Client: Which surface of the target does the binder cover?

Consultant: A mostly helical face of a DUF6673 domain-containing protein from Oscillospiraceae. The binder, a nanobody, lies across two helical stretches and reaches an adjoining loop.

Client: The target's sequence is MRINGVELPLDLYDLETAGRVQKALCNLSQELGALERKDVDWCESLREQMGAICRFFDTAFGKGTARRLFGRRQNLRSGYDAVNEFFRAFYEIRSRPDML

The starting nanobody is QVQLVESGGGLVQAGDSLRLSCAASGRTSFTPGSGWFRQALGKEREFVAVIDWVGDRKYYTDSVKGRFTISRDNAKNTVYLQMNSLKPEDTAVYYCARSLKLILKNTLPESEYDYWGQGTQVTVSS

Predicted starting complex, target first:
């Protein structure tokens, strides 16, 4: 798949790829859930959410992926847009007739 | 394509419990948001509950907190709504819905849900 002009190969038939994606998805859910239970100021919450998104992409696709996607100027809306593009692609692959 | 089928609705007495099920007839168990909405006669459809793709993050509308529990079984591709201590004001058609977008504290607007069930009637008599 392609996100922000970056090609991100997503071969869910490859067991190592499926394992990294599974771990990344679980970590993202846990990190966002933990942030929602924290009592932190607004700016710290934004920073932590963006950090969780960056770690998601680096876990799923390898170190340096978040830097290639977002560069230096991290924008939380861009971060969530990228995650939502991933979910759309992930769902499409999982819905194919030949996918278990 | 995912088709969503609700079951478990019916007529019950106030204080009773019901468990709604939403089975997906499809190959995917991964949706970022899976939720329940309800529409009482003459009212707008309202959010009830939502659960994330692993089941760790759950959000409820205030009127059902402590009484309703959303859960999911990914092996069965099914989302549940356990409704305890039912009240007449819970009377509505209950719809399940799924979104391909990340949920943030039930802030995902209704228009962002991609798949909807046909609805199941829940009627709570006093």
């Amino acid at each position: 798949m392609r996100i922000n002009g970056v090609e991100l190969p997503l071969d869910l038939y490859d067991l190592e790829t499926a394992g990294r994606v599974q771990k990344a998805l679980c970590n993202l859910s846990q990190e966002l859930g933990a942030l929602e239970r924290k009592d932190v100021d607004w700016c710290e919450s934004l920073r932590e959410q963006m950090g969780a998104i960056c770690r998601f992409f680096d876990t799923a696709f390898g170190k340096g992926t978040a830097r290639r996607l977002f560069g230096r100027r991290q924008n939380l809306r861009s971060g969530y847009d990228a995650v939502n593009e991933f979910f759309r692609a992930f769902y499409e692959i999982r819905s194919r007739p030949d996918m278990l | 394509q995912v088709q969503l089928v609700e079951s478990g609705g019916g007529l019950v007495q106030a204080g009773d419990s019901l468990r709604l099920s939403c089975a997906a007839s499809g190959r995917t168990s991964f949706t970022p948001g899976s939720g329940w909405f309800r529409q009482a006669l003459g009212k707008e459809r309202e959010f009830v509950a939502v659960i994330d793709w692993v089941g760790d993050r759950k959000y409820y509308t205030d009127s059902v907190k402590g009484r309703f529990t959303i859960s999911r079984d990914n092996a069965k591709n099914t989302v549940y709504l356990q409704m305890n201590s039912l009240k007449p004001e819970d009377t509505a058609v209950y719809y399940c819905a799924r979104s391909l977008k990340l949920i943030l504290k039930n802030t995902l607007p209704e228009s962002e849900y991609d798949y909807w069930g046909q609805g199941t009637q829940v009627t709570v008599s006093s």

How should I read the results?

Consultant: Structures and outcomes alike come from computation, and nothing is measured. Numbering is sequential along each chain, with no antibody scheme. Every edit is to the binder, and each design is compared with the best so far, the incumbent.

Client: Lys58, in CDR2, has no steady contact with the target. Does K58T help or hurt?

Consultant: It hurts predicted binding badly, leaving no reliable docked pose. The contacts don't explain this, though a β-branched threonine might disturb the neighbouring binder residues Arg57 and Tyr59, which both reach the target.

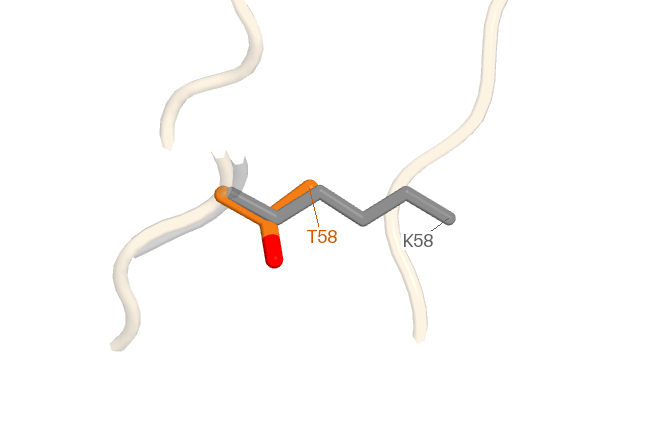
K58T has no target residue near enough to draw; close-ups show old side chains in gray, new ones in orange and target residues in blue. The close-ups each come from a single predicted structure, whose polar contacts are dashed; the text counts only contacts that most of the models share.

Client: Tyr115, in CDR3, rests against the target's Tyr91. Does Y115S retain less affinity than the incumbent?

Consultant: Yes, far less is predicted, and the complex becomes uncertain. Serine is probably too small to replace the packing of one aromatic ring against another.

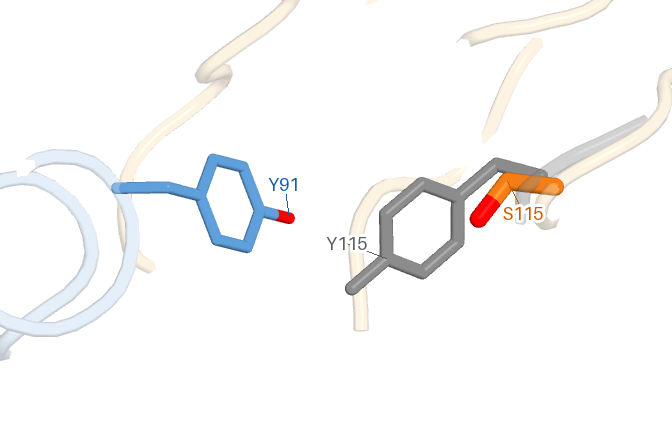
Y115S is shown with the target's Tyr91.

Client: Val54, in CDR2, lies against the target's Cys26. With V54S, does the binder become less sticky?

Consultant: No, it is predicted to be stickier, and becomes the incumbent. Ser54 hydrogen-bonds to the target's Ser29, although the binder's Thr31 loses contact with the target's Tyr91. A small polar side chain seems to suit this spot better than a hydrophobic one.

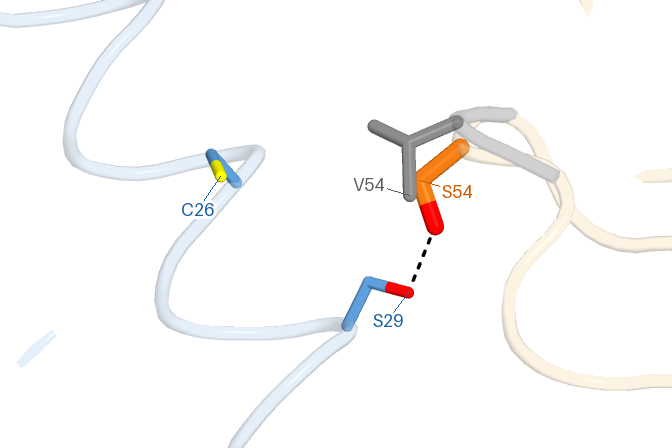
V54S is shown with the target's Cys26 and Ser29.

Client: Lys101, in CDR3, contacts the target's Asn84. Explain what K101L does to binding.

Consultant: It severely impairs predicted binding, and no dependable pose emerges. Removing a positive charge near the target's Arg88 might look attractive, but this polar neighbourhood may suit a long, flexible lysine better than a branched, greasy leucine.

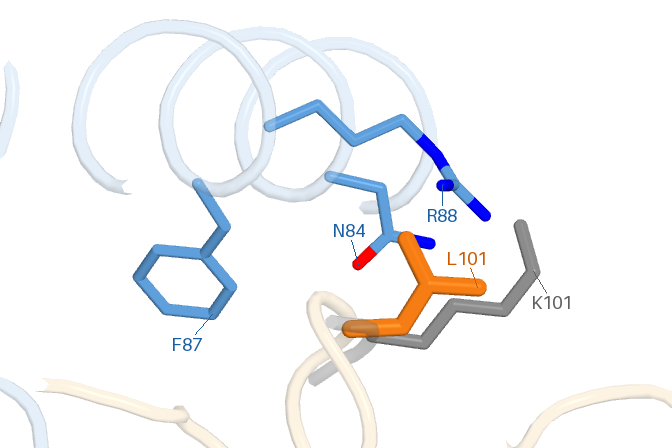
K101L is shown with the target's Asn84, Phe87 and Arg88.

Client: Trp53, in CDR2, touches the target's Leu25, Leu28, Ser29 and Phe87, and hydrogen-bonds to the backbone of Leu25. Is W53D a help or a hindrance?

Consultant: A major hindrance in the prediction, with no trustworthy placement of the binder. Aspartate presumably cannot fill the space of the indole ring, and it brings charge to a largely hydrophobic patch.

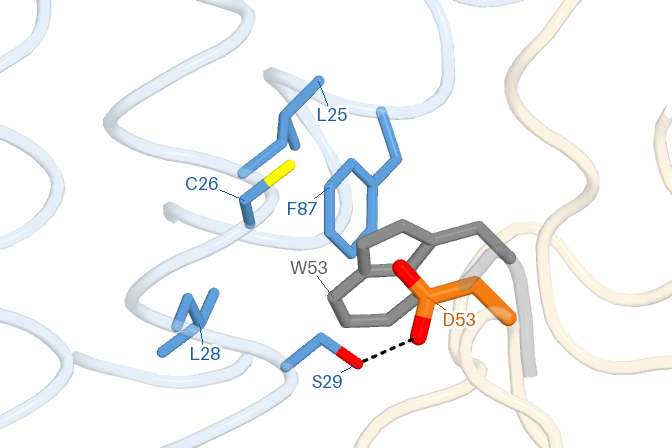
W53D is shown with the target's Leu25, Leu28, Ser29 and Phe87.

Client: Ser54 bonds to the target's Ser29, and Leu100, in CDR3, leans on the target's Tyr91. Does S54Q/L100Y retain less affinity?

Consultant: Yes, much less is expected, and the docking is unresolved. Both side chains grow, so crowding is plausible, but neither edit can be blamed individually.

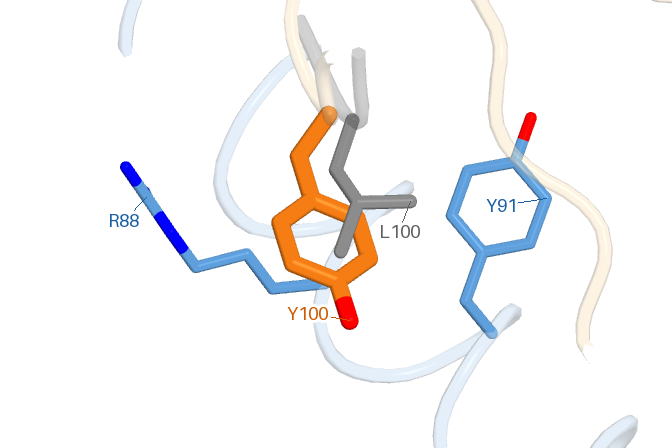
L100Y is shown with the target's Arg88 and Tyr91.

Client: And with S54R alone, replacing that same hydrogen-bonding serine, is the binder less sticky?

Consultant: Yes, far less sticky as modelled. Arg54 still bonds to the target's Ser29, but the binder's Asp52 loses its bond to that serine, and Trp53 loses its bond to the target's Leu25 backbone. The position apparently needs a side chain small enough to leave its neighbours in place.

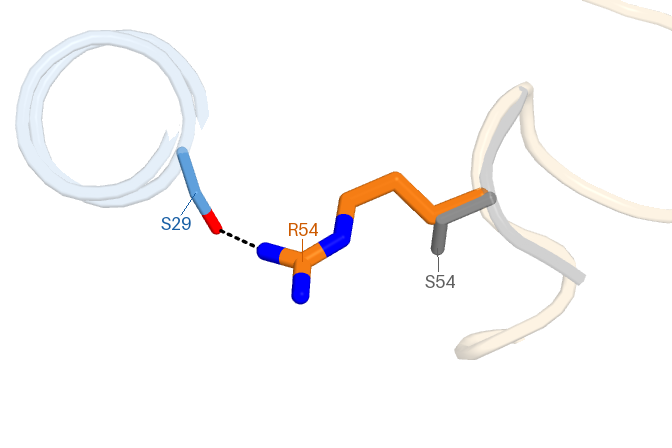
S54R is shown with the target's Ser29.

Client: The binder's own Ser29, in CDR1, hydrogen-bonds to the target's Arg94, while Leu100 meets the target's Tyr91. What does S29G/L100N do?

Consultant: It impairs computed binding. Gly29 only grazes the target's Tyr91, Arg94 and Ser95. Asn100 still contacts Tyr91, and the binder's Thr31 regains contact with it. The lost hydrogen bond, a looser loop or a less hydrophobic position 100 could each contribute.

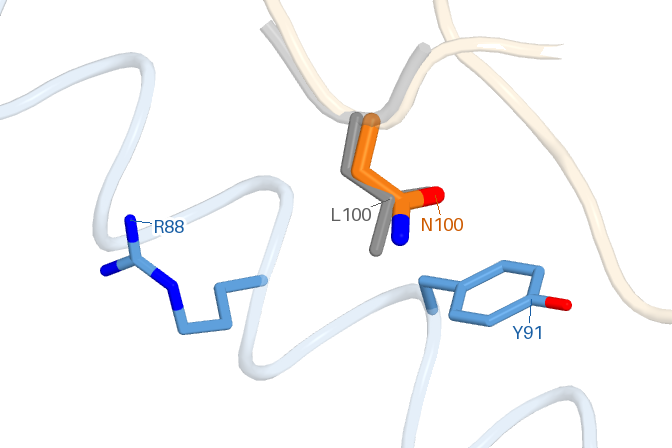
L100N is shown with the target's Arg88 and Tyr91.

Client: Tyr59, in CDR2, both presses against and hydrogen-bonds to the target's Glu36. Does Y59D help or hurt?

Consultant: It hurts greatly in the prediction, and the binder finds no convincing pose. A long hydrogen-bond donor gives way to a short acid, which probably repels the glutamate.

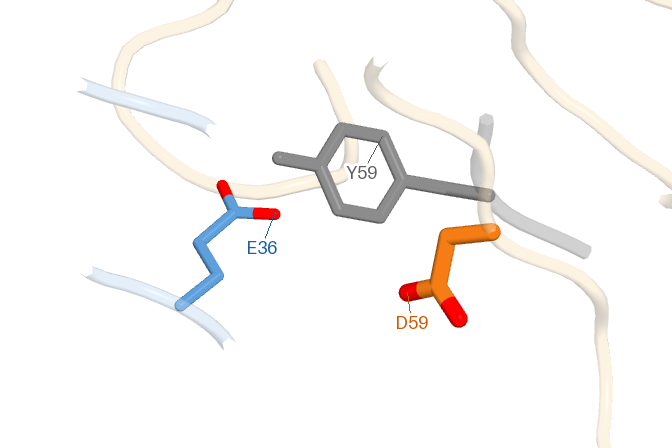
Y59D is shown with the target's Glu36.

Client: Asp56, in CDR2, just brushes the target's Ser29 and Gln30. Does D56N hold less affinity than the incumbent?

Consultant: No, it is predicted to hold more, and takes over as the incumbent. Asn56 sits against the target's Ser29 and hydrogen-bonds to it, while Val2, in the binder's framework, gains a backbone bond to the target's Tyr91. The amide is similar in size to the acid, but uncharged and able to donate hydrogen bonds, which may let it settle closer.

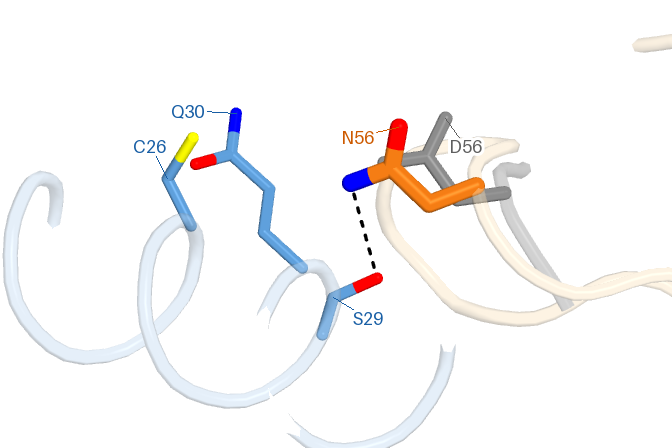
D56N is shown with the target's Cys26, Ser29 and Gln30.

Client: Back to Trp53, on the patch around the target's Leu25 and Phe87. Does W53N make the binder less sticky?

Consultant: Yes, the predicted loss is large. Asn53 scarcely reaches the target's Phe87. The binder's Leu100 picks up the target's Arg88, but Val2 loses its backbone bond. Since a neutral replacement fares badly too, the missing ring probably matters more than charge.

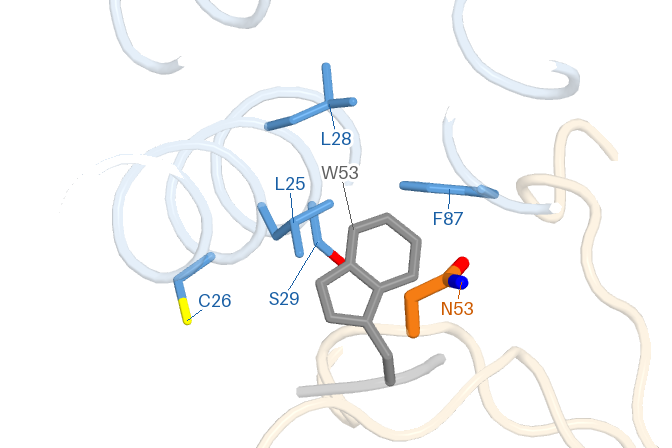
W53N is shown with the target's Leu25, Leu28, Ser29 and Phe87.

Client: Thr107, in CDR3, makes no lasting target contact. Explain the effect of T107S.

Consultant: It leaves predicted binding about unchanged, so the incumbent stays. Ser107 makes no lasting contact either, and the lost methyl group seems to matter little.

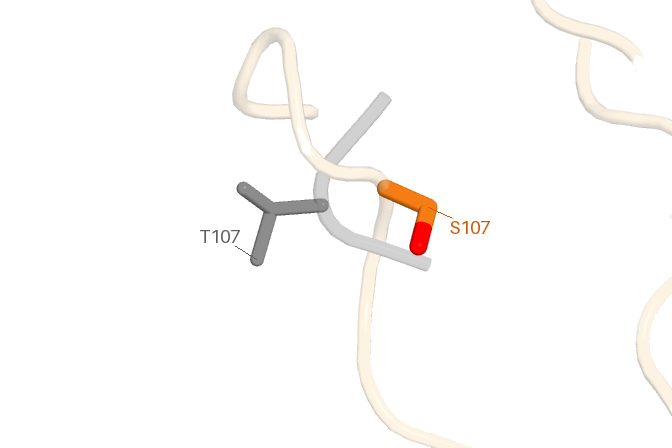
T107S is shown with no target residue in drawing range.

Client: Arg57, in CDR2, lies along the target's Ser29, Leu32 and Gly33 and forms a salt bridge with Glu36. Leu100 touches the target's Tyr91. Does R57V/L100M help or hurt?

Consultant: It hurts the modelled binding severely, leaving no credible pose. Valine has neither the reach nor the charge for that salt bridge, a likely cause, though the methionine's share is unknown.

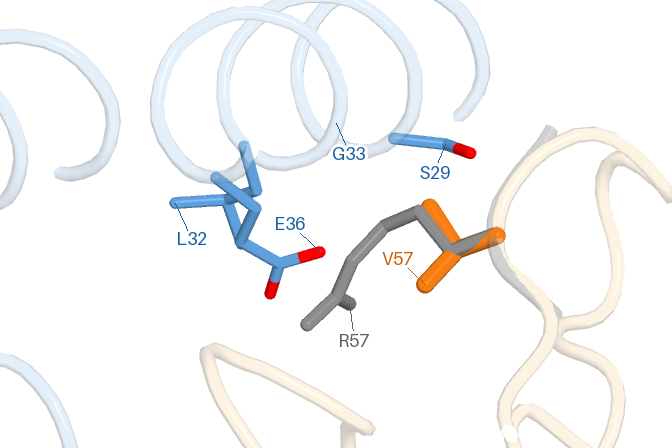
R57V is shown with the target's Ser29, Leu32, Gly33 and Glu36.

Client: Neither Ile103 nor Thr107, both in CDR3, holds a steady target contact. Does I103P/T107S retain less affinity?

Consultant: No, about the same is predicted, and the pair is not carried forward. Neither new residue engages the target. As T107S alone is also neutral, the loop appears to tolerate proline at 103.

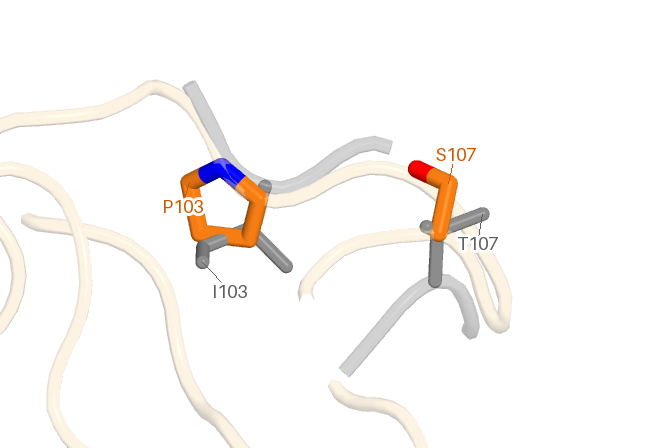
I103P/T107S is shown with no target residue close enough to draw.

Client: Pro109, like Ile103, is a CDR3 residue without steady target contact. With I103P/P109G, is the binder less sticky?

Consultant: No, it is expected to be stickier, and this is the new incumbent. Neither position gains a contact, so the explanation isn't visible at the interface. Proline restricts a backbone and glycine frees it, so the loop may adopt its bound shape more easily. The previous design points toward P109G, but that edit is not tested alone.

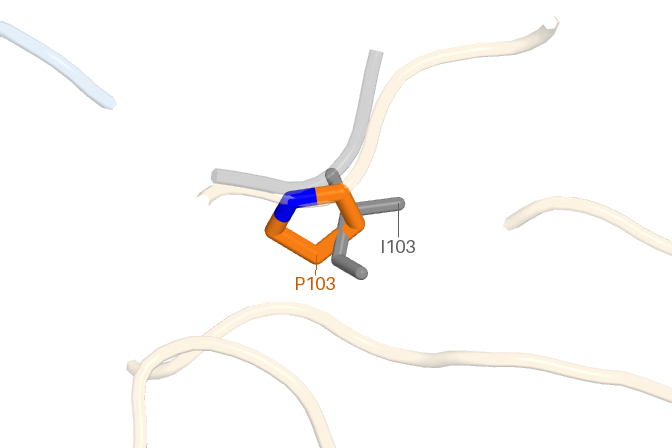
I103P is shown with no target residue near enough to appear.

Client: In this incumbent, Thr31 of CDR1 touches the target's Tyr91, and Arg57 still pairs with the target's Glu36. What does T31M/R57N do to binding?

Consultant: It weakens binding in the prediction. Met31 keeps the Tyr91 contact, and Asn57 hydrogen-bonds to the target's backbone at Ser29 and Gly33, but the salt bridge is gone. The binder's Asn56 gains contact with the target's Gln30, while Val2 loses its backbone bond. The new bonds may not repay the lost charge pair, though the two edits cannot be separated.

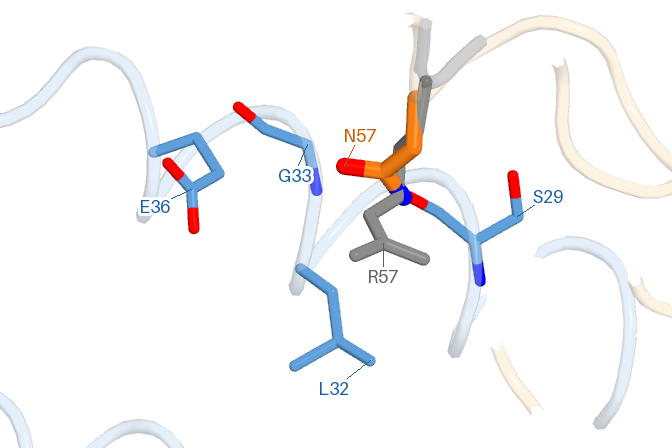
R57N is shown with the target's Ser29, Leu32, Gly33 and Glu36.

Client: Asp52, in CDR2, hydrogen-bonds to the target's Ser29. Does D52T help or hurt?

Consultant: It hurts predicted binding heavily. The binder docks differently, with Thr52 touching and hydrogen-bonding to the target's Glu36 instead. That suggests the aspartate helps align CDR2 on the helix.

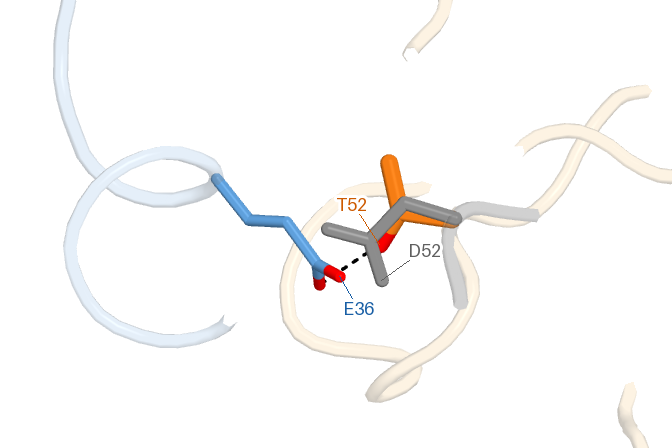
D52T is shown with the target's Glu36.

Client: Leu104, in CDR3, nestles against the target's Tyr80. Does L104F retain less affinity?

Consultant: Yes, less is predicted. Phe104 still meets Tyr80. The binder's Asn56 gains contact with the target's Gln30, while Arg57 stops resting on the target's Ser29. The larger ring may shift the binder without improving the fit.

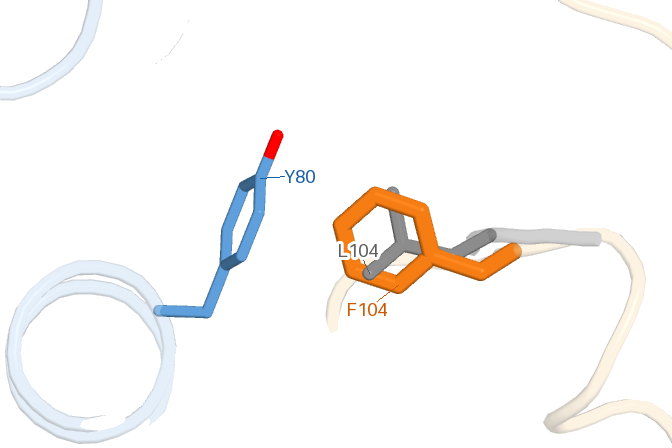
L104F is shown with the target's Tyr80.

Client: Which design comes out best overall?

Consultant: The one carrying V54S/D56N/I103P/P109G. It is predicted to bind far better than the start, with a confidently modelled interface that also includes a salt bridge from the binder's Asp114 to the target's Arg88.

Its sequence is QVQLVESGGGLVQAGDSLRLSCAASGRTSFTPGSGWFRQALGKEREFVAVIDWSGNRKYYTDSVKGRFTISRDNAKNTVYLQMNSLKPEDTAVYYCARSLKLPLKNTLGESEYDYWGQGTQVTVSS

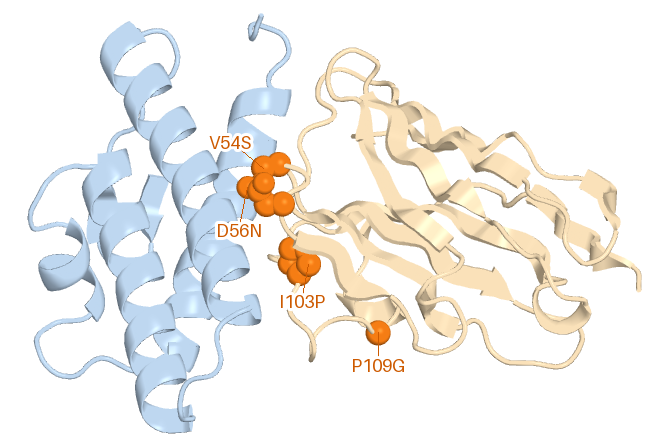
The final complex shows the target in pale blue, the binder in pale orange and the side chains that differ from the start as orange spheres.

Client: So what does this target want from a binder?

Consultant: The predictions favor a large aromatic, the binder's Trp53, over the target's Leu25, Leu28 and Phe87. Around the target's Ser29, they favor compact hydrogen-bonding side chains: Asp52, Ser54 and Asn56. The target's Glu36 is best served by a long positive residue and a donor, the binder's Arg57 and Tyr59.

On the other helical stretch, they favor the binder's Tyr115 against the target's Tyr91, Lys101 beside the target's Asn84, and leucine at 104 against the target's Tyr80. Leucine at 100 is also worth keeping, though its replacements all come paired with other edits. Residues without steady contacts count too, with Lys58 and the Pro103/Gly109 combination preferred.

The predictions argue against shrinking the binder's aromatics at 53, 59 or 115, adding bulk at 54 or 104, facing the target's Glu36 with an acid, or giving up the salt bridge to it.